Interviewer: The target is aminopeptidase YpdF from Gammaproteobacteria.

Target sequence: MTLLASLRDWLTEQQLDAMVLSSRQNKQPHLGISTGSGYVVISHESAHILLDSRYYADVEARTQGYQLHLLDATGDAANLLI

Starting nanobody, numbered sequentially like the target: QVQLVESGGGLVQAGDSLRLSCAASGRTNNIFSMGWFRQAPGKERERVASILLFGGSTDYADSVKGRFTISRDNAKRTLYLQMNTLKPEDTAVYYCAAQSLSGRRYWGQGTQVTVSS

Folding the sequences together gives this model.
Amino acid sequence: MTLLASLRDWLTEQQLDAMVLSSRQNKQPHLGISTGSGYVVISHESAHILLDSRYYADVEARTQGYQLHLLDATGDAANLLI
Amino acid sequence: QVQLVESGGGLVQAGDSLRLSCAASGRTNNIFSMGWFRQAPGKERERVASILLFGGSTDYADSVKGRFTISRDNAKRTLYLQMNTLKPEDTAVYYCAAQSLSGRRYWGQGTQVTVSS
Repeated sequence: MTLLASLRDWLTEQQLDAMVLSSRQNKQPHLGISTGSGYVVISHESAHILLDSRYYADVEARTQGYQLHLLDATGDAANLLI
Repeated sequence: QVQLVESGGGLVQAGDSLRLSCAASGRTNNIFSMGWFRQAPGKERERVASILLFGGSTDYADSVKGRFTISRDNAKRTLYLQMNTLKPEDTAVYYCAAQSLSGRRYWGQGTQVTVSS
């Protein structure tokens, strides 16, 4: 069972639509690096990495199966709501 | 700090369509996910559909795939659920929910949908 499959089983058990991972420990298996910034967001059918520009290219080159999103200077990932 | 208000519920017949709306207000700048849940009398609340506000990825419960469509209008800060080919089993109170990057979750008061045969 993959890490994502296990997390998605947990989402189902908890009746949640998505989870956010923000700690270094919880993010490291997904990013391949340890960083205090950024987020990993897992939903039932997608997986996302939100990082500022410092680590974005390196993590993009080493990860598969995730959509990457660049955090801007305000900390927003795209237009969250206007 | 976030308020969600659902509307658009009502009584319809099987096979009809209905569109639910959820107006979001307040401090919404770190909301990353919104979705719809429903609860029928005597049943546990269940997930219906969700959308990630970055990138627009959607997800649906198997029971509604192909019949329901979640969408949003950023200019109006409004989430929609288009419900087509309604069945009596879809009868429930429908709740709008939002989740922030801090992990906090917000719920609306709900809107009743009743589907008669």

Designer: Every structure and binding outcome here comes from computation, with nothing measured.

Interviewer: The first step is N29R/N30G. Is this variant predicted to hold the target as well as the starting design?

Designer: Yes, and better, so it becomes the working design. In the binder's CDR1, Asn29 only grazes the target's Asp76, and Asn30 has no consistent partner. Arg29 brushes the target's Thr74, Asp76 and Ile82, while Gly30 brushes Leu81. These contacts are light, and neither mutation can take the credit alone.

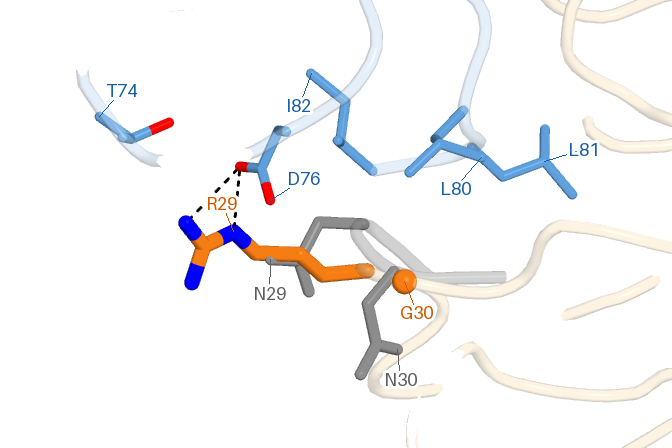
N29R/N30G near the target's Asp76, Leu81 and Ile82, with old side chains gray, new ones orange and target residues blue. Throughout, dashed lines are the polar contacts of just the one model drawn; the description keeps to bonds found in a majority of the models.

Interviewer: Assume R29K is introduced. Is binding predicted to drop?

Designer: No, it's predicted to rise sharply, and we keep it. Arginine's glancing contacts give way to a lysine that rests against the target's Asp76 and forms a salt bridge with it. Both are positive, so lysine may simply fit better, though the bridge need not be the whole reason.

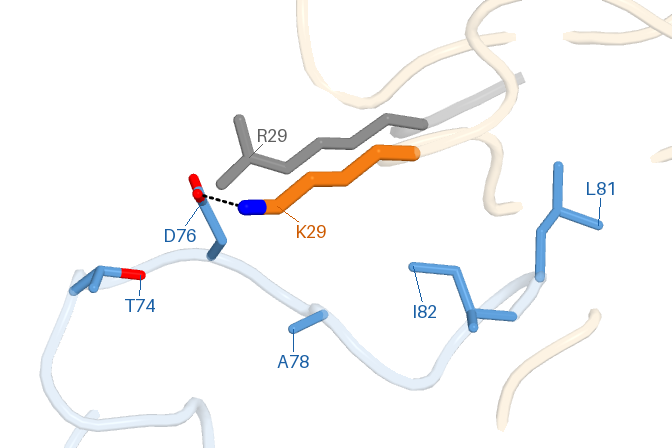
R29K with the target's Thr74, Asp76 and Ile82.

Interviewer: What does S100E do to binding strength?

Designer: Predicted strength falls steeply. Ser100, in CDR3, just reaches the target's Val20, and glutamate yields no reliable model of the complex. A longer, charged side chain may be hard to accommodate near that hydrophobic residue.

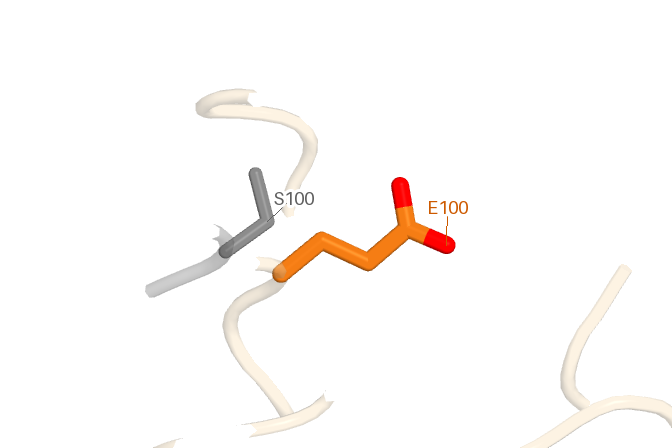
S100E, with no target residue near enough to be drawn.

Interviewer: Does the F32W variant hold on as well as the working design?

Designer: No, its predicted hold is far weaker. Phe32, in CDR1, lies against Val20 and Val41 on the target's strands. With tryptophan, the binding arrangement becomes uncertain. It is still aromatic, so I suspect the larger ring system doesn't fit.

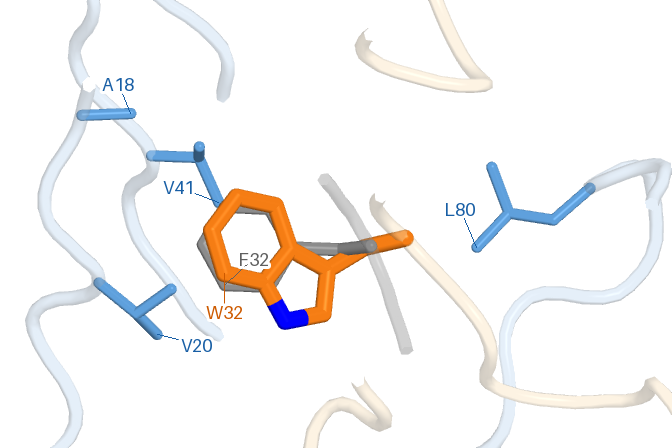
F32W with the target's Ala18, Val20 and Val41.

Interviewer: Suppose we make D59G. Is binding expected to drop?

Designer: Yes, it's predicted to drop. Asp59, in CDR2, leans on the target's His44 but sits close to the like charge of Glu45. Glycine removes that repulsion, yet gives up His44 and only skims Glu45. The binder's Arg47 gains a salt bridge to Glu45 while losing hydrogen bonds to Gln15 and His44, and its Phe54 leaves Leu80. Despite some new contacts elsewhere, the lost support seems to outweigh the relief.

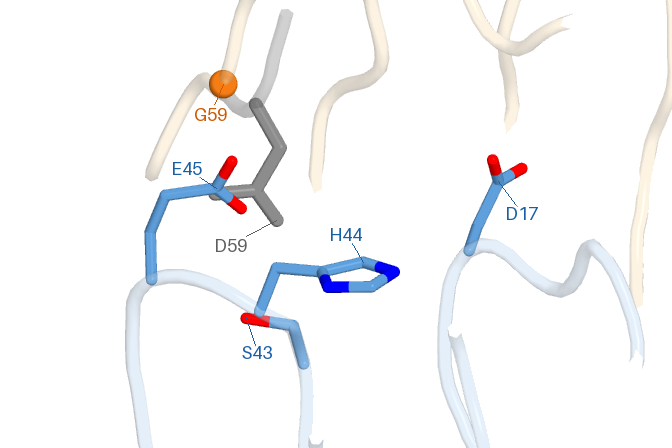
D59G with the target's Asp17, His44 and Glu45.

Interviewer: What is the impact of R105Y?

Designer: Computed binding strength decreases greatly. Arg105, in CDR3, contacts the target's Leu16, forms a salt bridge with Asp17 and hydrogen-bonds to the Ala18 backbone. Tyrosine still meets Leu16 and hydrogen-bonds to Asp17, but cannot pair charges with it. The bridge from the binder's Lys29 to Asp76 also disappears. I infer that neutral hydrogen bonds are a poor substitute for a positive charge here.

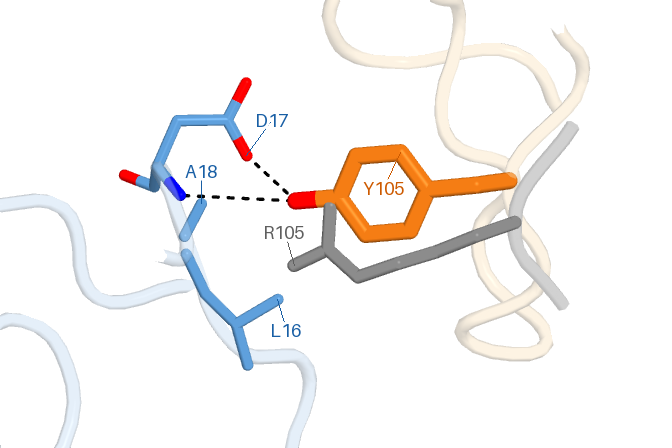
R105Y with the target's Leu16, Asp17 and Ala18.

Interviewer: With L101F, does the nanobody hold on as well?

Designer: No, it's modelled to hold much less well. Leu101, in CDR3, nestles against the target's Tyr39 and Leu80. Phenylalanine leaves the complex without a trustworthy placement, perhaps because a rigid, flat ring cannot occupy the space that suits a branched leucine.

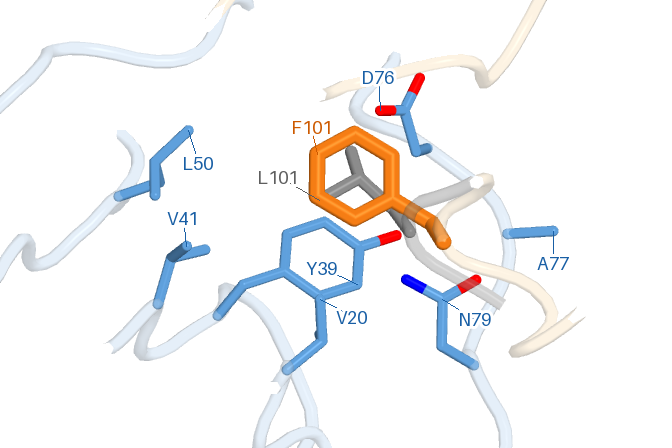
L101F with target residues including Val20, Tyr39 and Val41.

Interviewer: Assume G103M is introduced. Does predicted binding drop?

Designer: Yes, heavily. Gly103, also in CDR3, makes faint contact with the target's Val20. Methionine could suit a valine neighbor chemically, but no convincing complex emerges. The loop may lack room, or may need a backbone shape that glycine adopts easily.

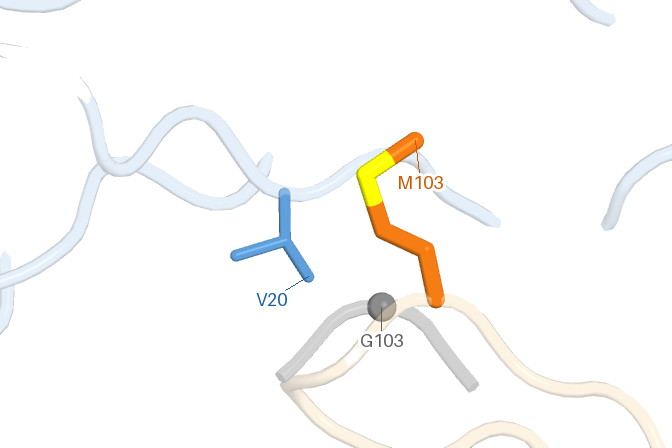
G103M with the target's Val20.

Interviewer: How does F54V affect binding strength?

Designer: The prediction is a large decrease. Phe54, in CDR2, spans the target's Val41, His48, Leu50, His69 and Leu80. With valine, the model cannot settle on a binding mode. Valine is hydrophobic too, but probably too short to cover that surface.

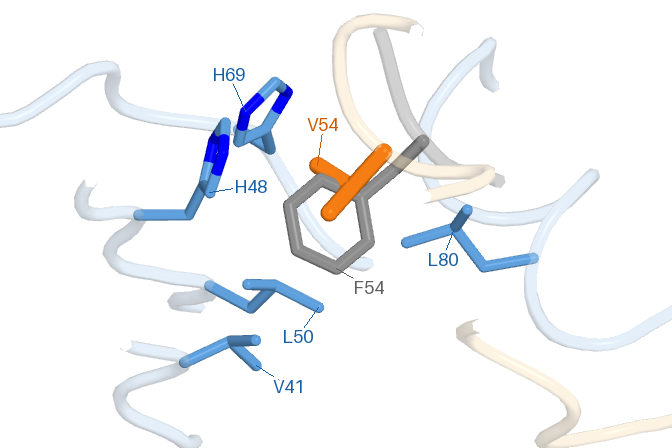
F54V with the target's Val41, His48, Leu50, His69 and Leu80.

Interviewer: Does the M34E/L53I variant keep its hold?

Designer: No, the expected hold is much poorer, with no dependable structure of the complex. Beforehand, Met34 in CDR1 grazes the target's Leu81, and Leu53 in CDR2 sits against it. Glutamate may put charge in a largely buried spot, while isoleucine moves the branch closer to the backbone. Either or both could be responsible.

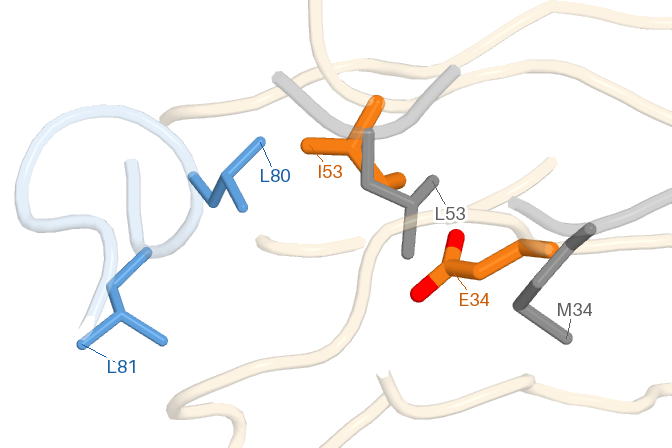
M34E/L53I with the target's Leu80 and Leu81.

Interviewer: Suppose we introduce L53F/S57Y. Is a drop predicted?

Designer: Yes, a large one. In CDR2, Leu53 contacts the target's Leu81, and Ser57 skims Ser46, His48 and Gln67. With rings at both positions, the nanobody has no credible placement. Crowding is plausible, but I can't assign it to either mutation.

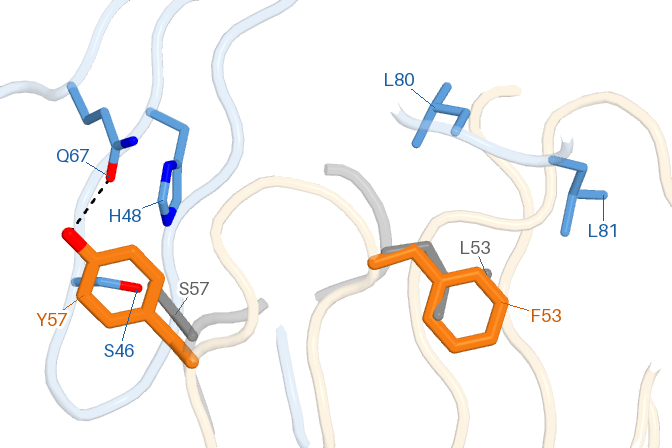
L53F/S57Y with the target's Ser46, His48, Gln67 and Leu81.

Interviewer: What is the effect of G55A on binding strength?

Designer: Predicted strength increases, and this becomes the working design. Gly55, in CDR2, has no lasting contact, whereas alanine lightly meets the target's His48 and His69. Its methyl group may extend the surface covered by neighboring Phe54, or steady the loop.

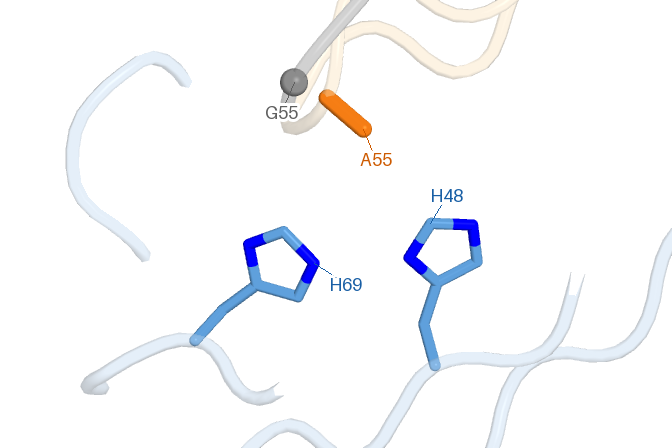
G55A with the target's His48 and His69.

Interviewer: Does the L53Y variant hold on as well as that design?

Designer: Yes, about as well in the prediction, so leucine stays. Leu53 now only brushes the target's Asn79 and Leu81, while tyrosine lies against Leu80 and Leu81. The binder's Ile31 gains contact with Leu81, and its Gln99 hydrogen-bonds to the Ala18 backbone, but Lys29 no longer presses against Asp76. The gains and losses may cancel.

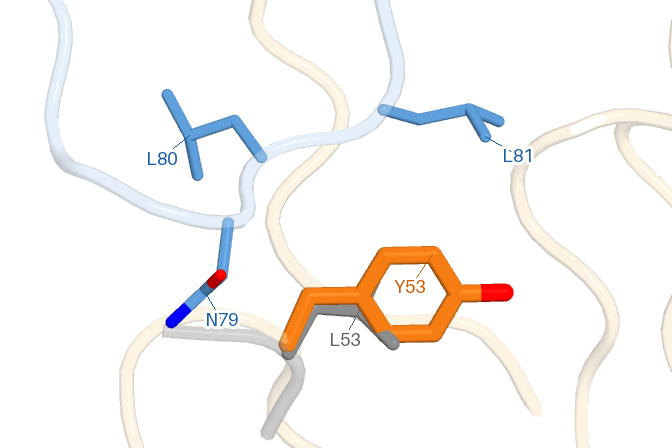
L53Y with the target's Asn79, Leu80 and Leu81.

Interviewer: Assume L53W instead. Is binding predicted to drop?

Designer: Yes, it's predicted to drop a long way. Tryptophan trades leucine's light contacts with the target's Asn79 and Leu81 for Ile82. As with tyrosine, the binder's Gln99 gains its hydrogen bond and Lys29 loses close contact with Asp76. Here, though, Arg105 also loses its bond to the target's Ala18 backbone. Since tyrosine is tolerated, tryptophan's extra bulk may be shifting the interface.

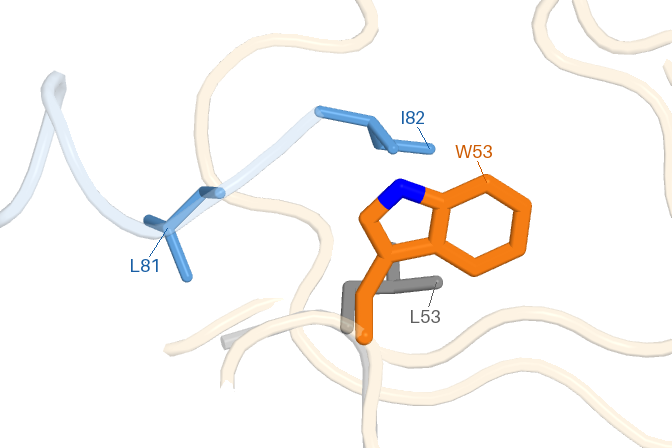
L53W with the target's Leu81 and Ile82.

Interviewer: What impact does I31V have?

Designer: Computed binding strength is essentially unaffected, and we retain isoleucine. Ile31, in CDR1, just reaches the target's Leu80 and Leu81, and valine just reaches Leu80. The missing carbon apparently contributes little.

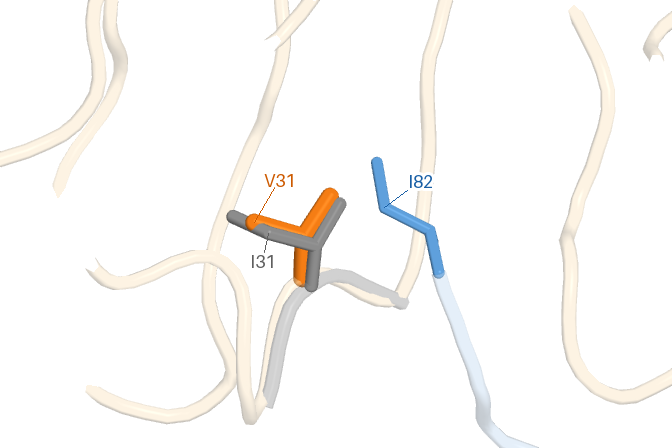
I31V with the target's Ile82.

Interviewer: Is the T28S variant expected to hold on as well?

Designer: Yes, about equally, so the working design stands. Thr28, in CDR1, hydrogen-bonds to the backbone of the target's Ile82. Serine rests against that residue without the bond, suggesting that this bond is replaceable.

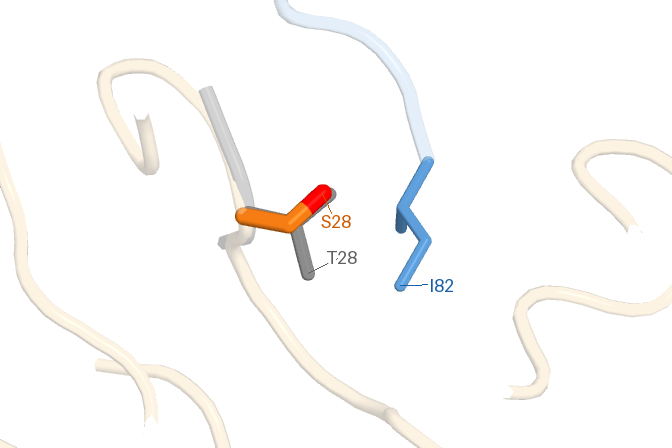
T28S with the target's Ile82.

Interviewer: Suppose F32N is introduced. Does predicted binding drop?

Designer: Yes, severely. The binder loses the ring that covers the target's Val20 and Val41, and no reliable complex is found. Small, polar asparagine is a poor match for valines. Taken with tryptophan, this suggests that both size and hydrophobicity matter here.

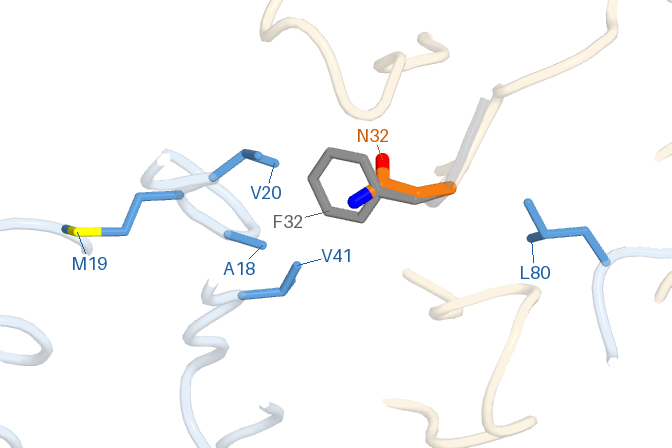
F32N with target residues including Ala18, Val20 and Val41.

Interviewer: What does K29T do to binding strength?

Designer: Predicted strength is about the same, and lysine stays. Threonine gives up the contact and salt bridge with the target's Asp76 and finds no regular partner. That bridge therefore looks dispensable in this design, and the contacts alone don't explain lysine's earlier advantage over arginine.

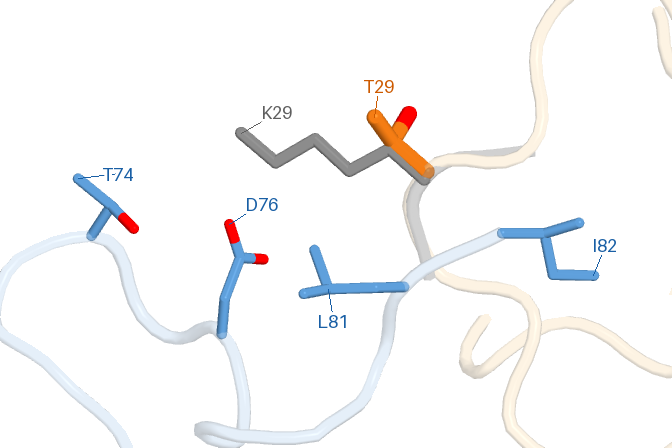
K29T with the target's Thr74, Asp76 and Ile82.

Interviewer: Which design comes out best overall?

Designer: The one carrying N29K/N30G/G55A. It is predicted to bind far better than the start, although its modelled interface is only moderately certain.

Final sequence: QVQLVESGGGLVQAGDSLRLSCAASGRTKGIFSMGWFRQAPGKERERVASILLFAGSTDYADSVKGRFTISRDNAKRTLYLQMNTLKPEDTAVYYCAAQSLSGRRYWGQGTQVTVSS

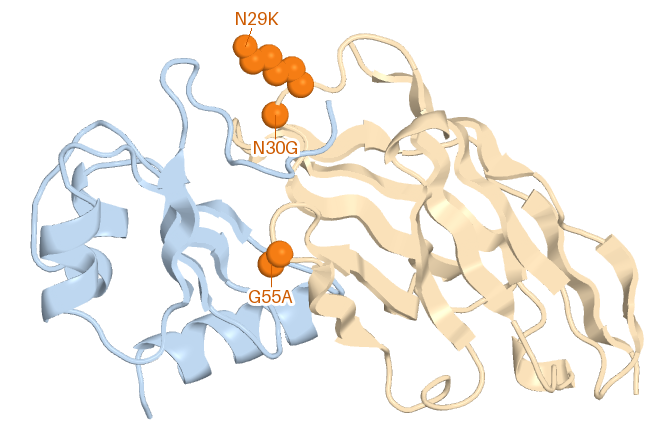
The final complex, with the target pale blue, the binder pale orange and side chains that differ from the start as orange spheres.

Interviewer: What does this target want from a binder?

Designer: The predictions favor well-fitted hydrophobic side chains over its strands: the binder's Phe32 against Val20 and Val41, Phe54 across Val41, His48, Leu50 and His69, and Leu101 against Tyr39. Small Ala55 adds to that surface.

They also favor polar partners for the target's loops. The binder's Arg105 supplies a positive charge for Asp17, and its Asp59 and Arg47 support His44. Ser33 hydrogen-bonds to the target's Asp17 and Lys65 pairs with Glu45, though neither is varied here.

The binder's positions 28 and 31 tolerate conservative changes, 29 accepts lysine or threonine, and 53 accepts leucine or tyrosine. The predictions argue against tryptophan at 32 or 53, asparagine at 32, shrinking 54 or 59, and replacing the charge at 105 with tyrosine. They likewise disfavor the larger side chains tried at 100, 101 and 103, where CDR3 seems to have little room to spare.